# Shaping a minibinder for an archaeal DUF91 protein

The target is a DUF91 domain-containing protein from Archaea, possibly just one domain of it, and the binder is an 85-residue helical minibinder.

Target sequence: MPFNLLLANHLHHGTSFNESGVSVSIKPGRDETFLFFHLDSDENRQQFNQYLGIANTGEPICDLLIYYFKHTHNEPEKAICLVELKGRDVSHGVKQLLNTYNIFNTKLAGARLFQNVKWGAVIINHSKSPTPKNTKRLLTPLGDKGLKCGIMRKGLETFIRSLK

Starting binder: MKLSPESKRNYRKLLDRAEEALKKGDLASAHALLGGILMALEEDAEDEEEFKKIKNKIIEELEAFKKSKFASIDSYLRKVVDGNE

A model of the two together, with the target as the first chain:
Amino acid sequence: MPFNLLLANHLHHGTSFNESGVSVSIKPGRDETFLFFHLDSDENRQQFNQYLGIANTGEPICDLLIYYFKHTHNEPEKAICLVELKGRDVSHGVKQLLNTYNIFNTKLAGARLFQNVKWGAVIINHSKSPTPKNTKRLLTPLGDKGLKCGIMRKGLETFIRSLK
Amino acid sequence: MKLSPESKRNYRKLLDRAEEALKKGDLASAHALLGGILMALEEDAEDEEEFKKIKNKIIEELEAFKKSKFASIDSYLRKVVDGNE
Repeated sequence: MPFNLLLANHLHHGTSFNESGVSVSIKPGRDETFLFFHLDSDENRQQFNQYLGIANTGEPICDLLIYYFKHTHNEPEKAICLVELKGRDVSHGVKQLLNTYNIFNTKLAGARLFQNVKWGAVIINHSKSPTPKNTKRLLTPLGDKGLKCGIMRKGLETFIRSLK
Repeated sequence: MKLSPESKRNYRKLLDRAEEALKKGDLASAHALLGGILMALEEDAEDEEEFKKIKNKIIEELEAFKKSKFASIDSYLRKVVDGNE
């Protein structure tokens, strides 16, 4: 299944995304690209299920997939960051991120686009208070899958750039 | 490059979106669309050498992307998509 189909039908316009008053915005550098895919919209959810050959249905998925790559004359530096906005319920957000990772990793593992990619998973929380230690431990299942993880209010682009 | 009719339509749609974004002054969206096209062409290329030819042709203009570079990149990519390159 070609990536040109995913881009043509599901690419979010621009590098800013807002969901229910929670927002992320990234300003790309000269030699890099951030592609935003809004996964959990009513329109996109049904089409993604068909596209990935998933039987259906209320499986939790995260809000946003950001595909990052840096243009070089050598091998491209590639990263995928799964993002959940409104991460007040961290345990639920982790389930969404895990399920999304498993779907993409299982269904698209053979595609060249997904080869040699570093994975990250982020919960965006607009709270100014530091994340409690017990809450950070809820991220462990993502780390066990090999994803670099974080809960943050700001700095998403720095986190994504560090995945390489 | 050999592409299915559906894939050619998808690439043309993306190039049209990049042009529209640029006309609205949205350089960042146009740049992201061109970058995405390059990534998709990596997957669609017959082999690594075909993709490297395409990348090497446009990578410096894409890296230093300005409004003035769009026409050059756009013209080349349409030729690649149509099988004329």

The site includes a target helix running from F3 to N9, strands bearing T33, L35, Y67 and F69, loops around R30 and H73, and a helical stretch at R112 and L113. All structures and effects on binding here come from computer prediction, not from experiments. Each candidate is made from the best design so far and compared with it.

## The second helix

Could changing the binder's L to A at position 38 weaken the interaction with the target? Yes, it likely does. Neither residue keeps a steady contact with the target, although the binder's E43 loses its hydrogen bond to the backbone of target F3. Leucine may help by supporting the binder's own fold, so it stays.

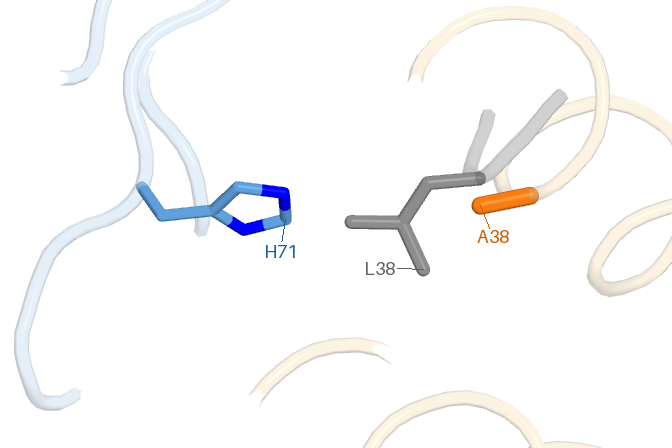
L to A at position 38 near target H71, with the old side chain in gray, the new one in orange and target residues in blue. The close-ups each come from a single predicted structure, whose polar contacts are dashed; some don't hold up in repeat predictions, and the text doesn't count them.

## The end of the third helix

Does L to E at position 62 improve complementarity with the target? No, predicted binding worsens. Leucine grazes target H71, while glutamate finds no lasting partner. A charge probably suits this spot less well than a nonpolar side chain, and the change is dropped.

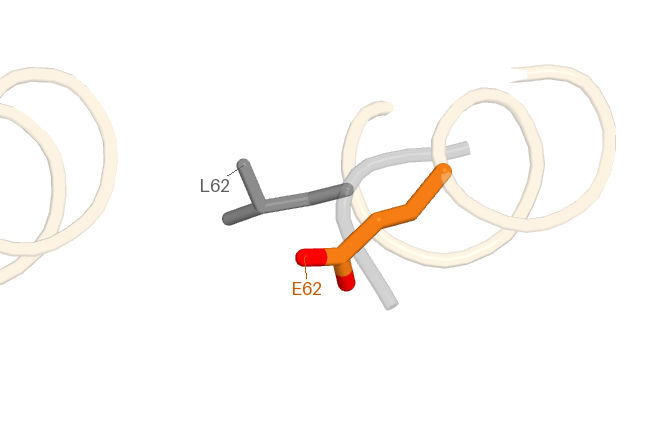
L to E at position 62, with the old binder overlaid on the new pose and no target residue near enough to draw.

Is E to I at position 63 tolerated without loss of affinity? Yes, and predicted affinity even improves. Glutamate only brushes target R30 and D31, whereas isoleucine rests against target H71, T72 and H73. It probably gives that loop a nonpolar surface to lean on while removing a negative charge near D31. The binder's H31 also gains a hydrogen bond to the backbone of target R30. This becomes the best design so far.

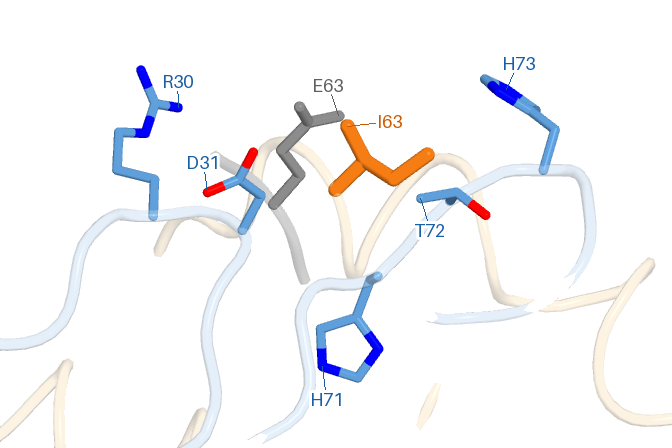
E to I at position 63, with target R30, D31, H71, T72 and H73.

Could I to L at position 63 weaken the interaction? Unlikely; it should stay similar. Leucine keeps the contacts with target H71 and H73 and trades T72 for D31. Nonpolar bulk seems to matter more here than the exact branching. Isoleucine is retained.

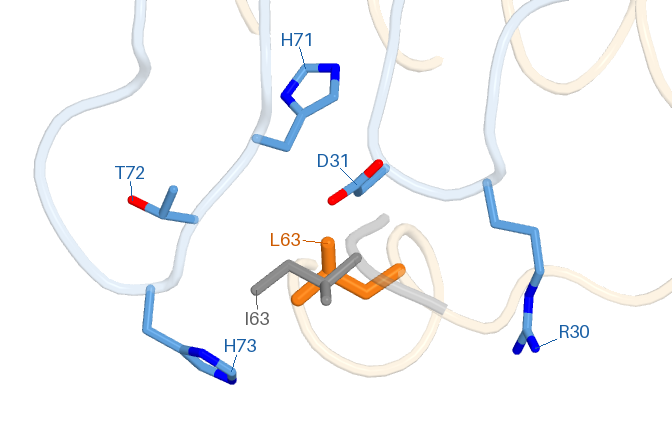
I to L at position 63, with target R30, D31, H71, T72 and H73.

Does A to M at position 64 improve the fit? No, binding is predicted to worsen. In this loop just past the third helix, alanine's backbone forms a hydrogen bond with target R30, which methionine only skims. The binder's E42 also loses its salt bridge to target K78. The long side chain may shift how the binder sits, and it is not kept.

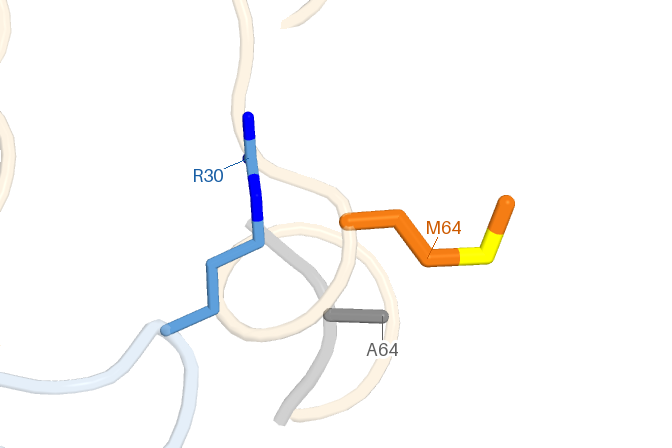
A to M at position 64, beside target R30.

## Across the three contacting helices

Are S to A at position 7, Y to W at position 11 and E to D at position 48 tolerated together? No, predicted affinity falls sharply, and the binder can no longer be placed reliably. Beforehand, binder S7 hydrogen-bonds to target N4, Y11 lies against that same residue, and E48 forms a salt bridge with target R112. Alanine lacks serine's hydroxyl, tryptophan is bulkier and aspartate is shorter, but no single change can be blamed. All are discarded.

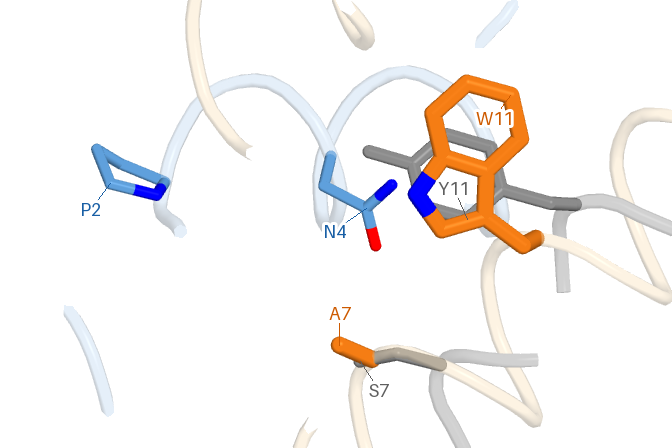
S to A at position 7 and Y to W at position 11, with target P2 and N4.

Could E to R at position 43, E to L at position 48 and L to V at position 62 weaken the interaction? Yes, it likely weakens greatly, and the predicted placement is uncertain. In the best design so far, binder E43 hydrogen-bonds to the backbone of target F3, E48 pairs with target R112, and L62 meets target H71. Removing acids and adding a positive charge near R112 is a plausible cause, though the changes are not tested separately. None carries forward.

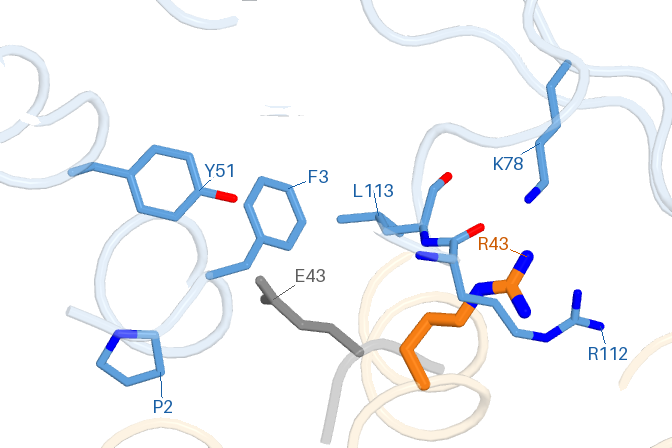
E to R at position 43, overlaid on the earlier design's pose, with target P2, F3, Y51, K78, R112 and L113.

Do H to F at position 31, I to N at position 37 and E to Y at position 60 improve complementarity? No, modelled binding is far worse. Phenylalanine cannot make histidine's hydrogen bond to the backbone of target R30, and asparagine loses isoleucine's faint contact with target L7. Tyrosine still touches target H73, but without glutamate's hydrogen bond. Any of these losses may contribute, and the set is dropped.

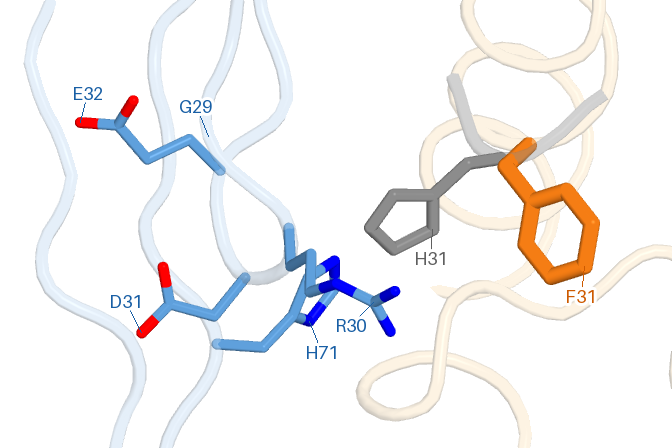
H to F at position 31, with target G29, R30, D31, E32 and H71.

Are M to L at position 39, E to D at position 60 and L to I at position 62 tolerated? Yes, with predicted affinity about unchanged. L39 keeps methionine's contacts with target F69 and L113, giving up K78 and adding F3 and Y67. D60 still hydrogen-bonds to target H73, and I62 still meets target H71. Each change preserves the side chain's character, which may explain the tie. The best design so far stands.

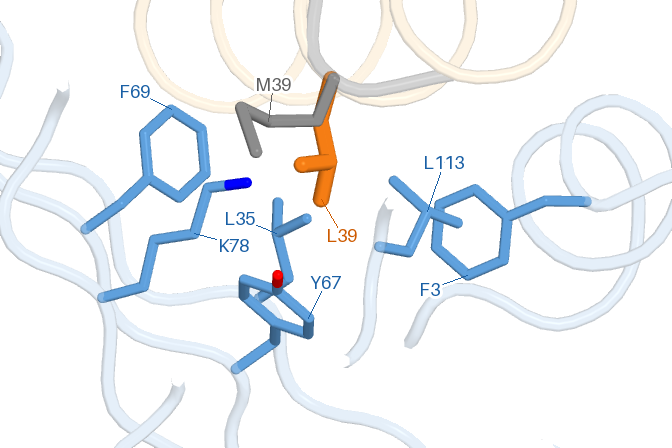
M to L at position 39, with target F3, L35, Y67, F69, K78 and L113.

## Around the target's R30 loop, strands and first helix

Could A to S at position 64 weaken the interaction? Unlikely; it should stay about the same. Like methionine, serine loses the backbone hydrogen bond to target R30 and only grazes that residue. This suggests that methionine's drawback is its size more than the missing bond. Alanine stays.

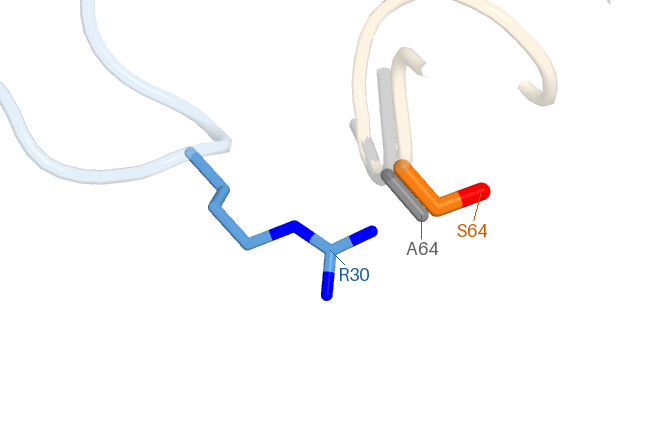
A to S at position 64, beside target R30.

Does A to L at position 32 improve complementarity? Yes, predicted binding improves. Alanine, in the second helix, hardly reaches target T33 and L35, while leucine sits against L35. The binder's M39 also gains contact with target L35 and Y67. The larger side chain probably fills spare room and extends a hydrophobic patch. Although binder E60 loses its hydrogen bond to target H73, this is now the best design so far.

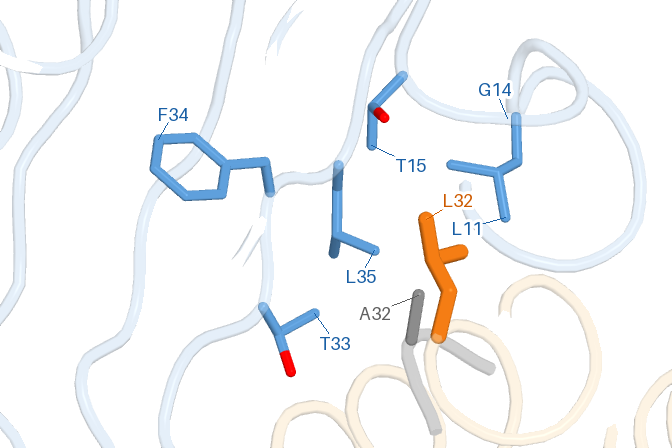
A to L at position 32, with target L11, G14, T15, T33, F34 and L35.

Is L to K at position 14 tolerated? No, a great deal of predicted affinity is lost. Leucine, in the first helix, lies against target L7 and A8. Lysine keeps those contacts and adds hydrogen bonds to their backbone, but binder S7 and N10 lose their hydrogen bonds to target N4. A charge on this nonpolar patch probably unsettles the helix's placement, so leucine remains.

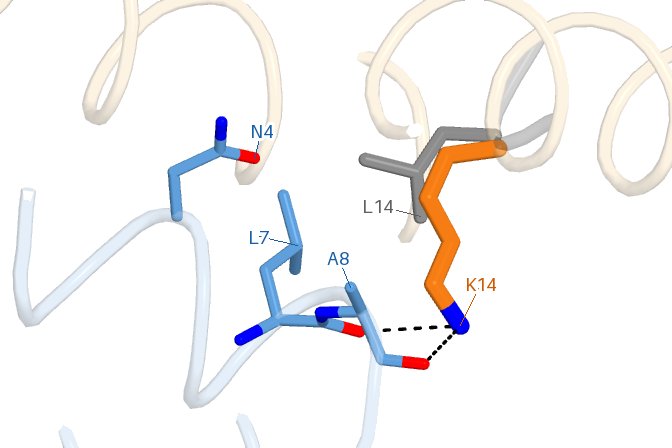
L to K at position 14, with target N4, L7 and A8.

Could G to A at position 35 weaken the interaction? Yes, it probably does. Glycine only just reaches target T33 and H71, while alanine presses against T33 and F69. However, binder H31 loses its hold on target R30, and binder M39 loses contact with target L35. Even a methyl group may prop the second helix away from the target. Glycine is kept.

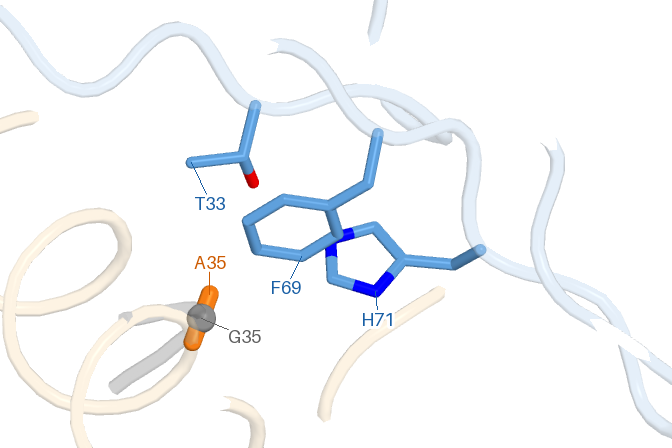
G to A at position 35, with target T33, F69 and H71.

## The H73 loop and the N4 region

Do H to K at position 31, K to R at position 55 and E to D at position 60 improve complementarity? Yes, binding is predicted to improve. K31 preserves the hydrogen bond to the backbone of target R30. Where K55 bonds to the backbone of target T72 and N74, R55 bonds to that of H73 and N74 and also lies against N74. D60 restores a hydrogen bond to target H73. A closer polar fit to this loop is a reasonable explanation, but the credit belongs to the group, which carries forward as the best design so far.

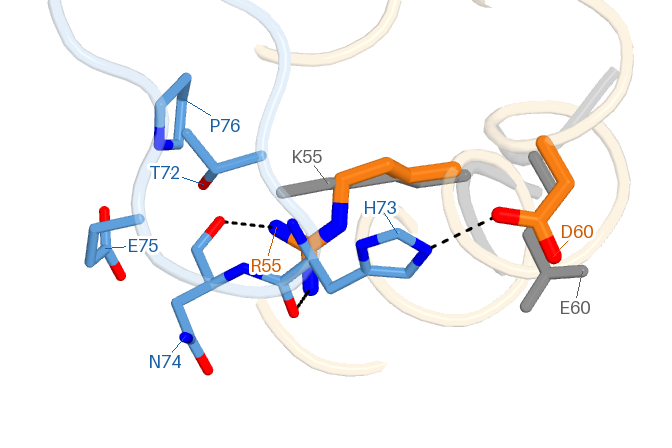
K to R at position 55 and E to D at position 60, with target T72, H73, N74, E75 and P76.

Are N to L at position 10, Y to S at position 11 and M to L at position 39 tolerated? No, predicted affinity drops. L10 cannot make asparagine's hydrogen bond to target N4, S11 loses tyrosine's contact with it, and binder S7 lets go of it too. L39 stays among hydrophobic target residues, leaving F3 and F69 for A8 and F37, and its backbone bonds to N4. Since leucine at 39 appears in an earlier tie, the first-helix changes are the likelier cause, though this is unproven. None is kept.

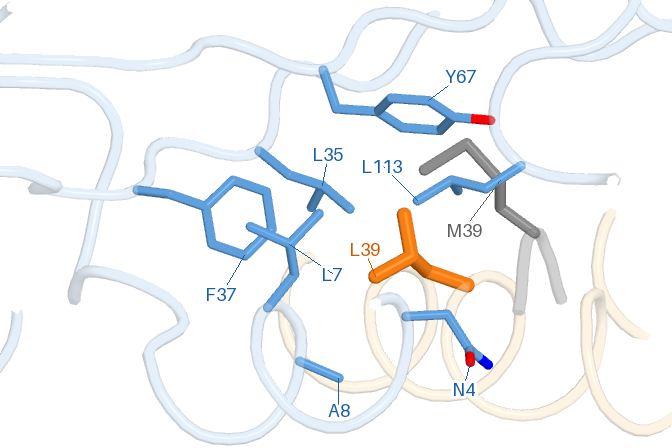
M to L at position 39, with target N4, L7, A8, L35, F37, Y67 and L113.

## What this target wants

The best design overall carries H to K at position 31, A to L at 32, K to R at 55, E to D at 60 and E to I at 63. It is predicted to bind far better than the starting design, with a confidently modelled interface.

Final binder: MKLSPESKRNYRKLLDRAEEALKKGDLASAKLLLGGILMALEEDAEDEEEFKKIRNKIIDELIAFKKSKFASIDSYLRKVVDGNE

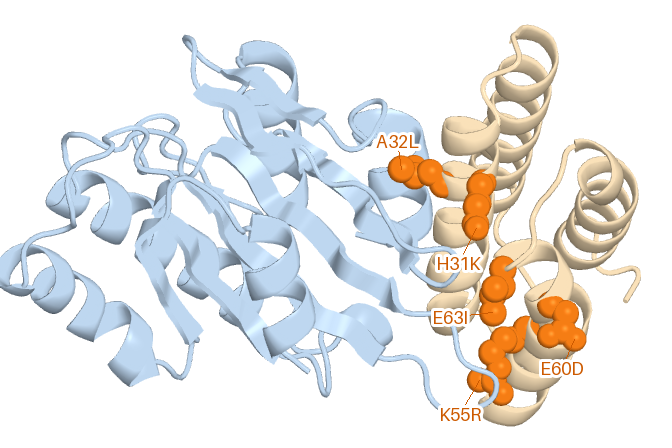
The whole final complex, with the target in pale blue, the binder in pale orange and side chains that differ from the start as orange spheres.

The predictions favor a hydrophobic center: binder L14 against target L7 and A8, L32 against target L11 and L35, and M39 among target F3, L35, Y67, F69 and L113. Nonpolar side chains at binder positions 62 and 63 suit target H71, with isoleucine or leucine serving at 63.

Around that center, they favor hydrogen-bonding side chains, though this evidence comes mostly from grouped changes. Binder S7, N10 and D44 bond to target N4, with Y11 alongside. Binder K31 reaches the backbone of target R30, R55 and D60 hold the target's H73 loop, and E42 and E43 engage target K78 and the F3 backbone.

They disfavor lysine at binder position 14, glutamate at 62 or 63, trimming L38, and adding bulk at G35. Position 64 does best with a small side chain, and combinations that strip away the partners of target N4 or the acids near target R112 are best avoided.